# Reading an antibody interface on a fish interferon, one trial at a time

The antibody covers a mostly helical face of its target, dotted with acidic side chains and broken up by asparagines, a few basic residues and small greasy patches. The target is an interferon a3-like protein from the fish *Simochromis diagramma*; interferons are signalling proteins best known for antiviral defence. Every structure and every outcome here is computed, and nothing has been measured.

Target: MPLQDEDKLAFIVQILEEVAALFEEHRSSAPWEENTVENFLNIVNKQAEELRSCIGSHSYTTQKVQRRTEMYFKRLSNEILKKNGYSAEAWETIRNITKDHLSQCGFLVNSLGNAH

Starting design, as heavy chain (HC) and light chain (LC) variable domains: VH: EVQLQESGPSLVKPSQTLSLTCSVTGDIYLVGYISWIRKFPGNKLEYMGYITSSGRARYHPSLKSRISITRDTSKNQYYLQLNSVTTEDTATYYCASSYLSVWGAGTTVTVSS VL: DIVLTQSPATLSVTPGDSVSLSCRASQSVYDFMHWYQQKSHESPRLLIKYGSDRMSGIPSRFSGSGSGTDFTLSINSVETEDFGMYFCQQGRGARSTFGGGTKLEIK

Modelled complex:
């Protein structure tokens, strides 16, 4: 589905916030030490916070974006984590998907012409 | 700009459920997630939990057995429930937007028989 | 839980003085430390995020420094509007914690 770059950024910000919530919900099942999980959460939240400052007041952060985020996130949680018994490999898959979203953030911010 | 305002009872009896509402107005598209924080007598702040824009709630472990955070997006309202309160739950309760950047005015709740 | 210890508990100064408020974490929080101001009968206001990033609209006399376990909020030339409580906070998730606060009051 074609979103404008600002709406793509709003979608990624919401995904990052949902990933943080996912890790908090299931943190005892994660294969990593508590400090590693906490550091990952902090990094994800910091990036999301910085990106929120870049989202304009007219961005597509409406119910439509929220519904797409919820559907995407339900798929990640159910198809990767729950279906695979919350295995270490399933968590690494989530981590790698999150890193891909983070990699896209720099490109999208540059496309909007905003500097921090 | 987004505005937040807490509402609910100022007095709750021990063992009852404390129920508060956070009403959000203004640029509601920018609110992100909503957090609940409380300040005890003596100026101690405690982070209670949050609810994401998709409705997923997460709680501080010390409160997990008694707390519920929910929302009604059609009303732009967010709700806090705290079960089985004691006098130790007497505090000023705040809601706040994403990353605690905008806070409500707070509402003081006293738990007393 | 990560314990944040703020010192001093109370700091009495004359307007124009420069001051430093300390926040020490019980373990490293890297740069995930934030500072808030709360004046009497007001809600908290976010001043500094991530150790040193001043929020838009916050006067430049406020600055933050530190990383790891030791963090400082500095106020150059305190103004009468600056008196009140100051709190540090670590992290952004549900396990986030606050310091006990420092009261900045007029001498």
């Amino acid at each position: 589905m074609p979103l404008q770059d600002e709406d793509k950024l709003a979608f990624i910000v919401q995904i990052l916030e949902e990933v943080a919530a996912l890790f908090e919900e299931h943190r005892s099942s994660a294969p990593w030490e508590e400090n590693t999980v906490e550091n990952f959460l902090n990094i994800v939240n910091k990036q999301a916070e910085e990106l929120r400052s870049c989202i304009g007041s007219h961005s597509y952060t409406t119910q439509k974006v929220q519904r797409r985020t919820e559907m995407y996130f339900k798929r990640l949680s159910n198809e990767i984590l729950k279906k695979n018994g919350y295995s270490a490999e399933a968590w690494e898959t989530i981590r790698n998907i999150t890193k891909d979203h983070l990699s896209q953030c720099g490109f999208l911010v540059n496309s909007l012409g905003n500097a921090h | 700009e987004v505005q937040l305002q807490e509402s609910g009872p100022s007095l709750v009896k021990p063992s009852q459920t404390l129920s508060l509402t956070c009403s959000v107005t203004g640029d509601i598209y920018l609110v992100g997630y909503i957090s609940w924080i409380r300040k005890f007598p003596g100026n101690k702040l405690e982070y209670m939990g949050y609810i994401t824009s998709s409705g997923r709630a997460r709680y501080h472990p010390s409160l997990k057995s008694r707390i519920s955070i929910t929302r009604d997006t059609s009303k732009n309202q967010y709700y806090l429930q705290l079960n089985s309160v004691t006098t130790e739950d007497t505090a000023t309760y705040y809601c706040a937007s994403s990353y605690l950047s905008v806070w409500g005015a707070g509402t003081t709740v006293t738990v007393s028989s | 839980d990560i314990v944040l210890t703020q010192s001093p508990a109370t700091l009495s100064v004359t307007p124009g003085d420069s001051v430093s408020l300390s926040c020490r974490a019980s373990q490293s929080v890297y740069d995930f430390m934030h500072w808030y101001q709360q004046k009497s009968h007001e809600s908290p206001r976010l001043l500094i995020k991530y150790g040193s990033d001043r929020m838009s609209g916050i006067p430049s006399r406020f600055s933050g420094s530190g990383s790891g376990t030791d963090f400082t909020l500095s106020i150059n030339s305190v103004e009468t509007e600056d008196f009140g409580m100051y709190f540090c906070q670590q992290g952004r998730g549900a396990r986030s914690t606050f310091g006990g606060g420092t009261k900045l009051e007029i001498k």

Residues are numbered sequentially along each chain, not by an antibody scheme. In the starting design, the second HC loop (CDR-H2) lies along target Glu18, Ala21, Glu24 and Glu25 and reaches Gln66, Glu70 and Phe73. HC Tyr99, in CDR-H3, sits at the centre against target Glu17, Asn45, Ala48 and Glu49. The LC loops cover target Asn42, Asn45, Lys46 and Glu49, with LC Arg95 beside target Arg27 and Glu34.

Each trial edits the parent, meaning the best design so far. Before reading each answer, try to predict it from the contacts.

## Trial 1: HC Leu30Ser, HC Ser54Leu, LC Gly51Ala

Can I order HC Leu30Ser, HC Ser54Leu and LC Gly51Ala together without worrying about losing predicted binding? HC Leu30, in CDR-H1, only grazes target Arg52 and Gly56. HC Ser54, in CDR-H2, hydrogen-bonds to target Glu18 through both backbone and side chain, and rests against target Glu70. LC Gly51, in CDR-L2, has no lasting contact with the target.

Yes, binding is predicted to improve, and all three edits are carried into the new parent. HC Leu54 keeps the backbone hydrogen bond to target Glu18 and now packs against Glu18, Thr69 and Glu70. The likely gain is the larger greasy surface of Leu, though the trial does not separate it from the other edits. Ser30 still only grazes Arg52, and Ala51 touches nothing steadily.

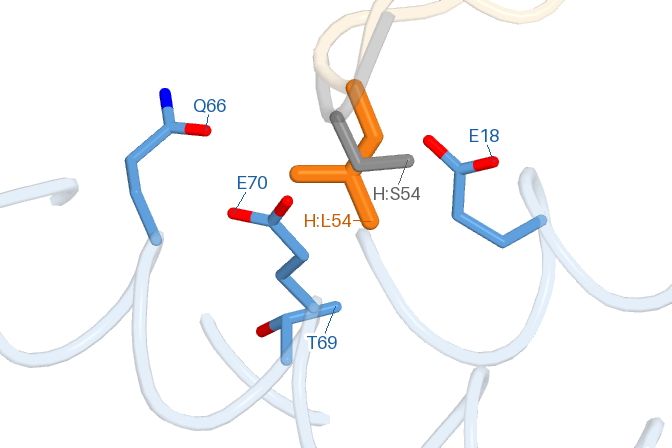
HC Ser54Leu near target Glu18, Gln66, Thr69 and Glu70, with the old side chain in gray, the new one in orange and the target's residues in blue. The close-ups each come from a single predicted structure, whose polar contacts are dashed; the text follows the consensus of the predictions, so the two can differ.

## Trial 2: LC Arg92Gln, LC Gly93Ser, LC Arg95His

Is predicted binding impaired by LC Arg92Gln, LC Gly93Ser and LC Arg95His? All three sit in CDR-L3. Arg92 packs on target Asn45, forms a salt bridge with Glu49 and hydrogen-bonds to Asn42 through its backbone. Gly93 brushes target Glu24, Asn42 and Asn45. Arg95 pairs with target Glu34 but also lies against Arg27, a like charge.

Yes, and severely, by prediction; the parent stays. The model does not settle on a trustworthy arrangement, so the new contacts cannot be read. One inference is that His95, mostly uncharged at neutral pH, is a poorer partner for target Glu34 than Arg, but the three edits cannot be told apart.

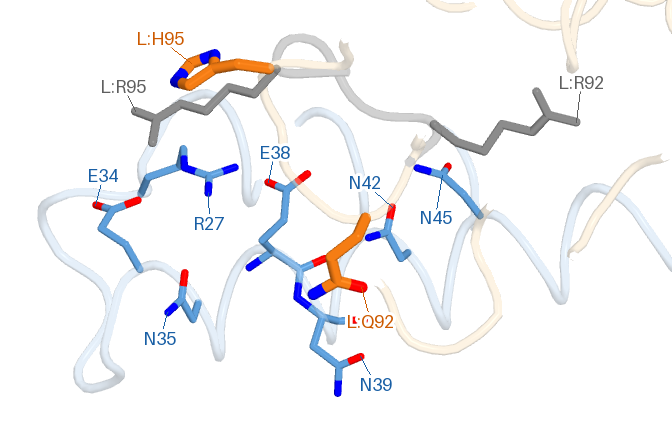
LC Arg92Gln and LC Arg95His, with the variant laid onto the earlier design's pose, near target Arg27, Glu34, Asn42 and Asn45.

## Trial 3: HC Ser30Thr, HC Arg58Phe, LC Asp31Ile

Does the combination of HC Ser30Thr, HC Arg58Phe and LC Asp31Ile leave predicted binding intact? HC Ser30 grazes target Arg52. HC Arg58, in CDR-H2, packs on target Ala21, Glu24 and Glu25, forms a salt bridge with Glu25 and hydrogen-bonds to the backbone of Ala21. LC Asp31, in CDR-L1, forms a salt bridge with target Lys46.

No, it is predicted to impair binding, by a plain margin, so the parent is unchanged. Phe58 still packs on target Ala21 and Glu25 but loses its polar contacts, while HC Arg56 picks up a salt bridge with Glu25. Thr30 does no more than Ser30. Ile31 hardly meets Lys46, and a greasy side chain beside that charge is a plausible part of the cost.

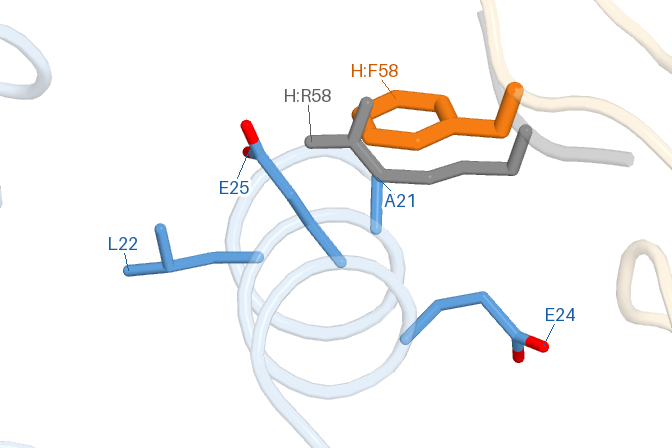
HC Arg58Phe near target Ala21, Leu22, Glu24 and Glu25.

## Trial 4: LC Gln27Glu, LC Tyr50Phe, LC Ala94Gly

How would you characterise the impact of LC Gln27Glu, LC Tyr50Phe and LC Ala94Gly on the predicted bound state? Gln27, in CDR-L1, hydrogen-bonds to target Asn35. Tyr50, in CDR-L2, packs on target Lys46 and Glu49 and hydrogen-bonds to Glu49. Ala94, in CDR-L3, packs on target Glu24 and hydrogen-bonds to it through its backbone.

The bound state is predicted to be strongly destabilised, and the parent is kept. No dependable pose emerges, so the new contacts stay unknown. Phe50 lacks the hydroxyl of Tyr and cannot replace its side-chain hydrogen bond to target Glu49, which may contribute, but the other two edits could matter as much.

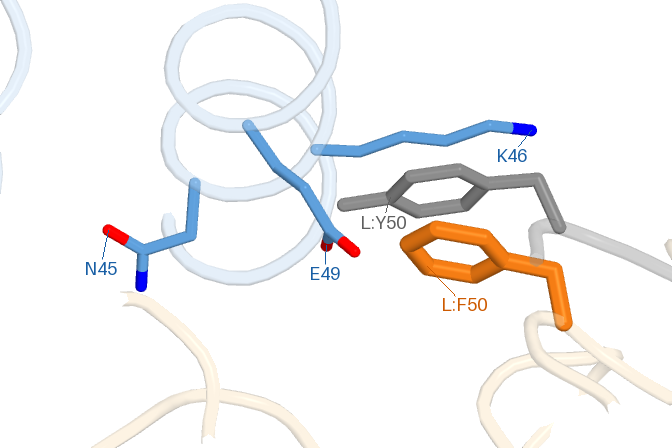
LC Tyr50Phe near target Asn45, Lys46 and Glu49.

## Trial 5: HC Ser30Leu, HC Leu54Val, LC Phe32Leu

Can I order HC Ser30Leu, HC Leu54Val and LC Phe32Leu without worrying about losing predicted binding? HC Ser30 grazes target Arg52. HC Leu54 packs on target Glu18, Thr69 and Glu70 and keeps its backbone hydrogen bond to Glu18. LC Phe32, in CDR-L1, packs on target Asn42 and Ile43.

No, binding is predicted to drop sharply, and the parent stands. The modelled complex is too uncertain to show what the new side chains do. Val is smaller than Leu and may fill the space near target Thr69 less well, but that is only one candidate among three edits.

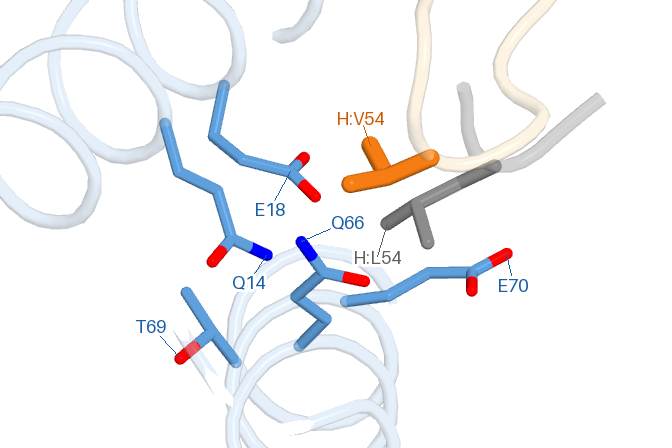
HC Leu54Val near target Gln14, Glu18, Gln66, Thr69 and Glu70.

## Trial 6: HC Gly32Arg, HC Ser53Arg, LC Arg92Leu

Is predicted binding impaired by HC Gly32Arg, HC Ser53Arg and LC Arg92Leu? HC Gly32, in CDR-H1, skims target Arg52. HC Ser53, in CDR-H2, lightly touches target Gln14, Glu18 and Gln66. LC Arg92 packs on target Asn45, with a salt bridge to Glu49 and a backbone hydrogen bond to Asn42.

Yes, heavily impaired according to the prediction, and the parent does not change. Again the model offers no reliable placement to read contacts from. HC Arg32 would bring a positive charge towards target Arg52, a likely source of repulsion, though its share of the loss is unknown.

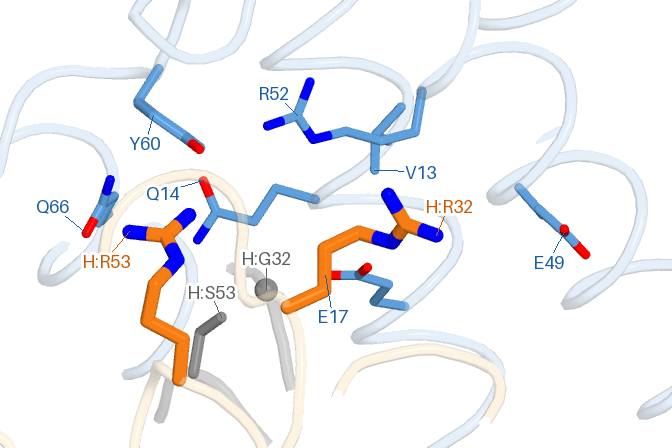
HC Gly32Arg and HC Ser53Arg near target Gln14, Glu17, Arg52 and Gln66.

## Trial 7: HC Ser30Gln, LC Ala94His, LC Arg95Tyr

Does swapping in HC Ser30Gln, LC Ala94His and LC Arg95Tyr leave predicted binding intact? HC Ser30 still only skims target Arg52. LC Ala94 packs on target Glu24 and holds it with a backbone hydrogen bond. LC Arg95 lies against target Arg27 and forms a salt bridge with Glu34.

No, binding is predicted to be far weaker, and the parent is retained. The pose is too unsure for its contacts to be trusted. His is much bulkier than Ala and may crowd the spot beside target Glu24, but the loss of Arg95 is an equally open explanation.

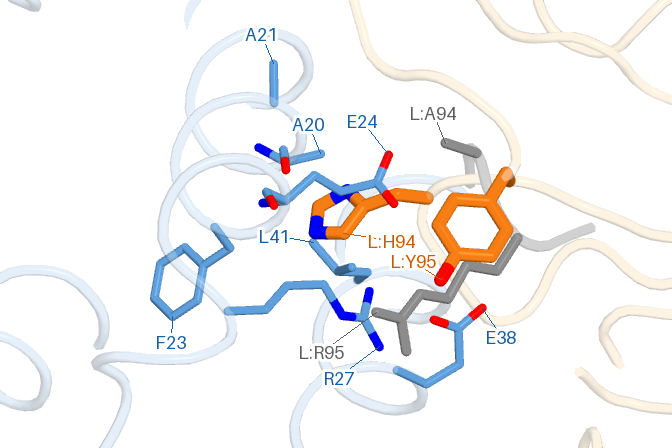
LC Ala94His and LC Arg95Tyr, with the variant laid onto the earlier design's pose, near target Ala21, Glu24, Arg27 and Glu38.

## Trial 8: HC Ser30Tyr, HC Leu54Phe, LC Tyr50Leu

How would you characterise the impact of HC Ser30Tyr, HC Leu54Phe and LC Tyr50Leu on the predicted bound state? HC Ser30 makes only a glancing contact with target Arg52. HC Leu54 packs on target Glu18, Thr69 and Glu70, with its backbone bonded to Glu18. LC Tyr50 packs on target Lys46 and Glu49 and hydrogen-bonds to Glu49.

The bound state is predicted to be destabilised, plainly though not drastically, and the parent remains. HC Tyr30 gains packing on target Gly56. HC Phe54 moves to target Val13, Gln14, Glu17 and Gln66, with its backbone now bonded to Glu17, while HC Thr52 loses its contacts with Glu18. LC Leu50 keeps only Lys46. The bulkier ring of Phe probably seats differently from Leu, at the expense of neighbouring contacts.

## Trial 9: HC Ile28Ser, HC Val31Arg, HC Ser53Gly

Can I order HC Ile28Ser, HC Val31Arg and HC Ser53Gly without worrying about losing predicted binding? Ile28 and Val31, both in CDR-H1, have no steady contact with the target. Ser53, in CDR-H2, lightly touches target Gln14, Glu18 and Gln66.

Yes, binding is predicted to improve, and the three edits join the parent. Gly53 makes a backbone hydrogen bond to target Gln66, and HC Arg56 adds a salt bridge with Glu25. Ser28 and Arg31 still find no steady partner. Having no side chain, Gly may let the loop's backbone come closer to the target, but the contacts do not show how much each edit contributes.

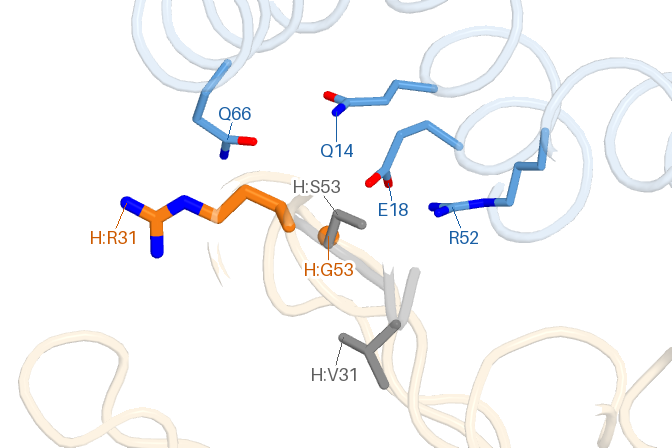
HC Ser53Gly and HC Val31Arg near target Gln14, Glu18, Arg52 and Gln66.

## Trial 10: HC Ser98Asp, LC Tyr50Thr, LC Ala94Pro

Is predicted binding impaired by HC Ser98Asp, LC Tyr50Thr and LC Ala94Pro? HC Ser98, in CDR-H3, just meets target Arg52. LC Tyr50 packs on target Lys46 and Glu49 and hydrogen-bonds to Glu49. LC Ala94 makes a backbone hydrogen bond to target Glu24.

Yes, badly impaired by prediction, so the parent is untouched. HC Asp98 does gain a salt bridge with target Arg52, but the binder shifts on the surface. HC Tyr50 loses its contacts with target Ala21 and Glu24, LC Thr50 hardly reaches Lys46, and LC Pro94 packs on Glu24 without the backbone bond. The smaller Thr likely cannot cover what Tyr covered, and one new salt bridge does not make up for the combined losses.

## Trial 11: HC Tyr50Leu, HC Ser98Pro, LC Tyr50Met

Does the set HC Tyr50Leu, HC Ser98Pro and LC Tyr50Met leave predicted binding intact? HC Tyr50, in CDR-H2, packs on target Ala21 and Glu24 and hydrogen-bonds to Glu24. HC Ser98 has a slight contact with target Arg52. LC Tyr50 packs on target Lys46 and Glu49 and hydrogen-bonds to Glu49.

No, it is predicted to impair binding greatly, and the parent carries on. The binder again moves on the target. HC Leu50 has no steady contact, HC Pro98 hardly meets Glu49, and LC Met50 packs only on Lys46. HC Thr52 also loses target Glu18. Neither Leu nor Met can supply the side-chain hydrogen bond that each Tyr made to a glutamate, which probably hurts.

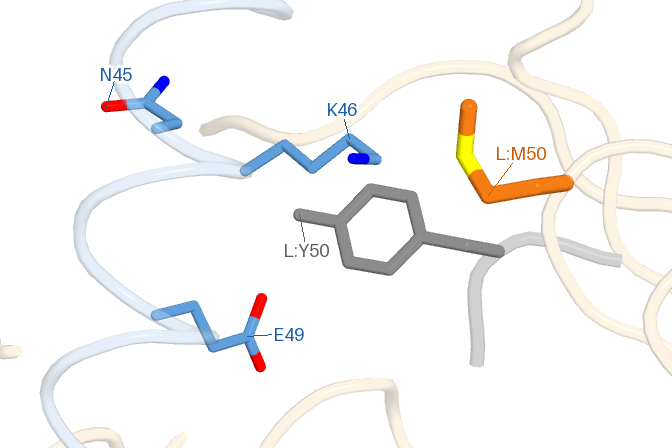
LC Tyr50Met near target Asn45, Lys46 and Glu49.

## Trial 12: HC Arg58Val, LC Phe32Val, LC Met55Ile

How would you characterise the impact of HC Arg58Val, LC Phe32Val and LC Met55Ile on the predicted bound state? HC Arg58 packs on target Ala21, Glu24 and Glu25, with a salt bridge to Glu25 and a hydrogen bond to the backbone of Ala21. LC Phe32 packs on target Asn42. LC Met55, in CDR-L2, has no steady contact.

The bound state is predicted to be stabilised, and these edits enter the parent. HC Val58 packs on the same three target residues without the polar bonds, and LC Val32 still packs on Asn42. HC Arg56 gives up its salt bridge with Glu18. Compact Val may suit position 58 better than either Arg or the bulkier Phe of trial 3, though the companion edits differ.

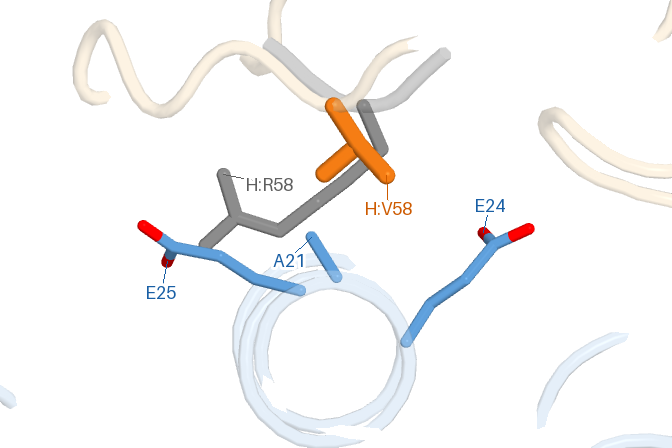
HC Arg58Val near target Ala21, Glu24 and Glu25.

## Trial 13: HC Tyr33Phe, LC Tyr50Ile, LC Arg92Asn

Can I order HC Tyr33Phe, LC Tyr50Ile and LC Arg92Asn without worrying about losing predicted binding? HC Tyr33, in CDR-H1, lightly meets target Glu17. LC Tyr50 packs on target Lys46 and Glu49 and hydrogen-bonds to Glu49. LC Arg92 packs on target Asn45, bonds to it through its backbone and forms a salt bridge with Glu49.

No, binding is predicted to fall steeply, and the parent is kept. HC Phe33 packs on target Glu17, LC Ile50 holds only Lys46, and LC Asn92 keeps only the packing on Asn45. LC Lys49 forms a new salt bridge with Glu49, which evidently does not rescue the design. Ile has no polar group to replace the Tyr50 hydrogen bond, a likely part of the loss.

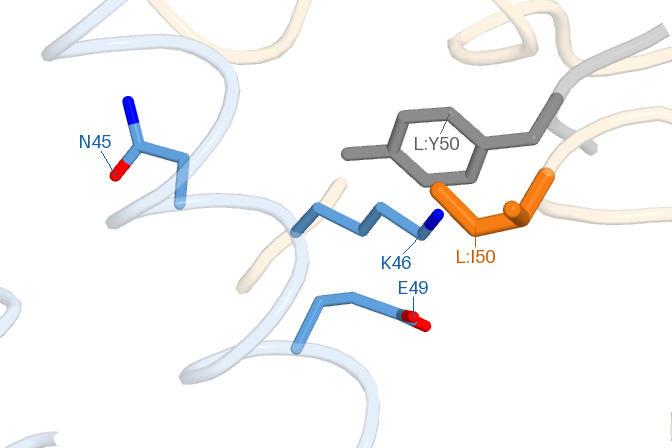
LC Tyr50Ile near target Asn45, Lys46 and Glu49.

## Trial 14: HC Arg56Ile, LC Met33Leu, LC Arg92Pro

Is predicted binding impaired by HC Arg56Ile, LC Met33Leu and LC Arg92Pro? HC Arg56, in CDR-H2, packs on target Ala21 and Leu22 and forms a salt bridge with Glu25. LC Met33, in CDR-L1, has no steady contact. LC Arg92 packs on target Asn45, bonds to it through its backbone and pairs with Glu49.

No, it is predicted to be preserved at about the same level; with no gain, the parent stays. HC Ile56 packs on target Ala21, Leu22 and Phe73, and LC Pro92 still packs on Asn45. LC Lys49 forms a salt bridge with Glu49. Greasy packing by Ile and the new Lys49 pairing may offset the two lost salt bridges.

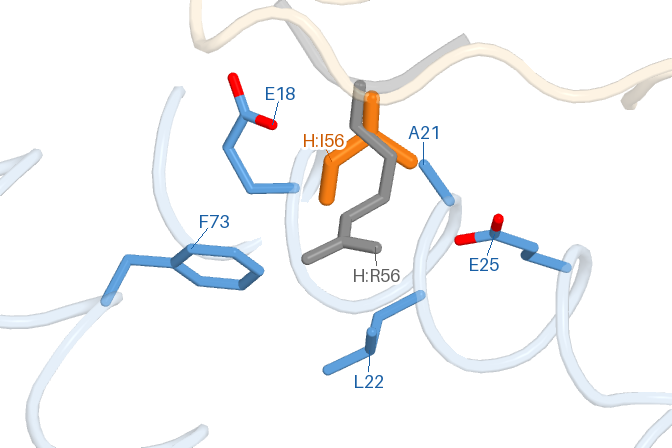
HC Arg56Ile near target Glu18, Ala21, Leu22, Glu25 and Phe73.

## Trial 15: LC Val32Asn, LC Arg92Asn, LC Arg95Glu

Does changing LC Val32Asn, LC Arg92Asn and LC Arg95Glu leave predicted binding intact? Val32 packs on target Asn42. Arg92 packs on target Asn45, with its backbone bond there and a salt bridge to Glu49. Arg95 now lies against target Arg27, like charge to like.

No, binding is predicted to suffer a large loss, and the parent holds. The model gives no pose firm enough to interpret. A glutamate beside target Arg27 might have been expected to help on charge alone, so the contacts do not explain this result.

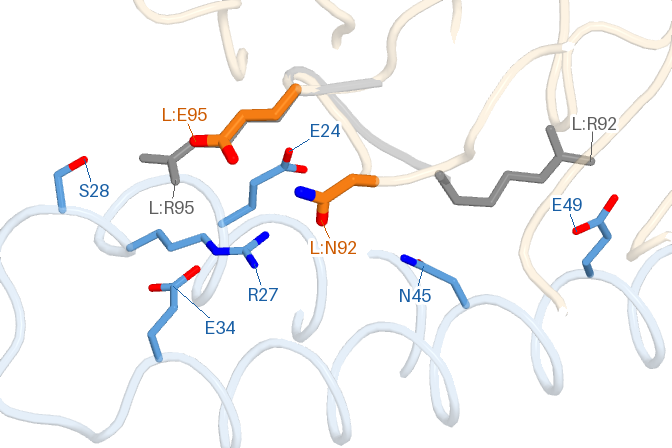
LC Arg92Asn and LC Arg95Glu, with the variant laid onto the earlier design's pose, near target Arg27, Glu34, Asn45 and Glu49.

## Trial 16: HC Tyr50Lys, LC Lys49Thr, LC Tyr50Phe

How would you characterise the impact of HC Tyr50Lys, LC Lys49Thr and LC Tyr50Phe on the predicted bound state? HC Tyr50 packs on target Ala21 and hydrogen-bonds to Glu24. LC Lys49, a framework residue, grazes target Glu49. LC Tyr50 packs on target Lys46 and Glu49 and hydrogen-bonds to Glu49.

The bound state is predicted to be strongly destabilised, leaving the parent as it was. HC Lys50 forms a salt bridge with target Glu24 but loses Ala21, and HC Thr52 no longer packs on Glu18. LC Phe50 keeps the packing of Tyr but not its hydrogen bond, and LC Thr49 still only grazes Glu49. The missing hydroxyl and the lost aromatic ring at HC 50 are both plausible causes.

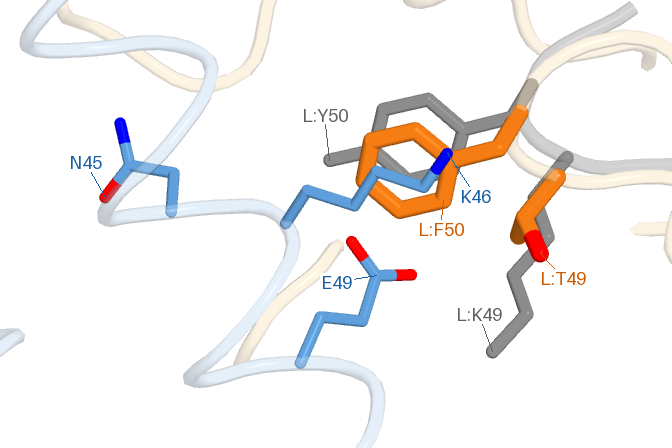
LC Tyr50Phe and LC Lys49Thr near target Asn45, Lys46 and Glu49.

## Trial 17: HC Arg31Ile, HC Arg56Gly, LC Asp31Asn

Can I order HC Arg31Ile, HC Arg56Gly and LC Asp31Asn without worrying about losing predicted binding? HC Arg31 now packs on target Gln66. HC Arg56 packs on target Ala21 and Leu22 and forms a salt bridge with Glu25. LC Asp31 forms a salt bridge with target Lys46.

Yes, binding is predicted to hold about steady, though without a gain, so the parent is not replaced. HC Ile31 just meets target Arg52, HC Gly56 touches nothing steadily, and LC Asn31 only brushes Lys46. LC Lys49 gains a salt bridge with Glu49, which may make up for part of what is lost.

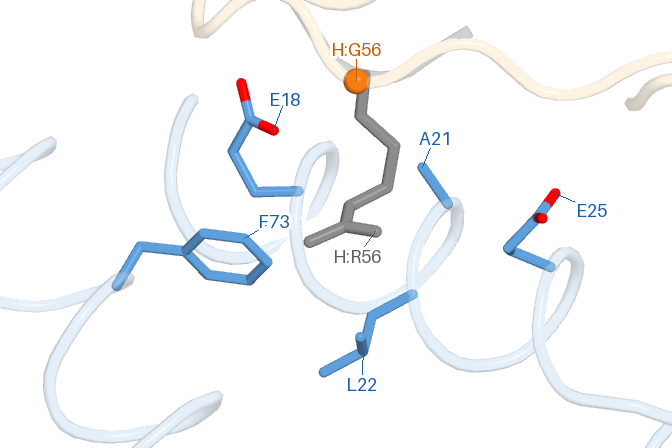
HC Arg56Gly near target Glu18, Ala21, Leu22, Glu25 and Phe73.

## The best design

The overall best is the parent formed in trial 12, which combines the edits of trials 1, 9 and 12. It is predicted to bind far better than the starting design.

Final design: VH: EVQLQESGPSLVKPSQTLSLTCSVTGDSYSRGYISWIRKFPGNKLEYMGYITGLGRAVYHPSLKSRISITRDTSKNQYYLQLNSVTTEDTATYYCASSYLSVWGAGTTVTVSS VL: DIVLTQSPATLSVTPGDSVSLSCRASQSVYDVMHWYQQKSHESPRLLIKYASDRISGIPSRFSGSGSGTDFTLSINSVETEDFGMYFCQQGRGARSTFGGGTKLEIK

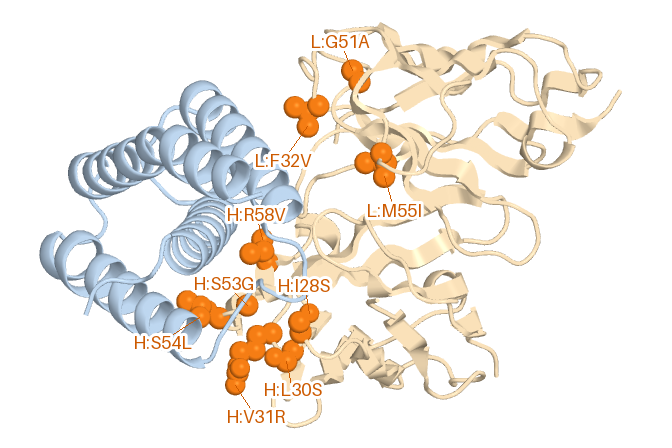
The whole final complex, with the target in pale blue, the binder in pale orange and the side chains that differ from the start as orange spheres.

## What this target wants from a binder

The predictions favor keeping Tyr at LC 50, against target Lys46 and Glu49. Phe, Leu, Thr, Met and Ile all appear in losing trials, and even Phe, which can keep the packing, lacks the hydrogen bond. Other edits came along each time, so the case is strong but not isolated. HC Tyr50, beside target Ala21 and Glu24, looks similar: neither Leu nor Lys serves in its place.

At HC 54, a medium-sized greasy side chain is favored. Leu came in with a gain, while trials with the smaller Val and the larger Phe lost. HC 58 appears to accept compact Val against target Ala21, Glu24 and Glu25, and HC 53 appears to suit Gly, whose backbone can bond to the target.

In CDR-L3, the safer choice is to keep Ala94 and Arg95, since every trial that changed either lost heavily. Arg92 is less clear: Gln, Leu and Asn appear in large losses, yet Pro was tolerated in trial 14. HC Arg56 also looks replaceable, as are the salt bridge of LC Asp31 and the packing of HC Arg31, at least in the combination tested.

What to avoid, on these predictions, is trading a well-packed tyrosine for a new charge pair, adding positive charge near target Arg52, or judging an edit by its salt bridges alone. Some designs gained one and still lost badly, while others gave one up and held steady or improved.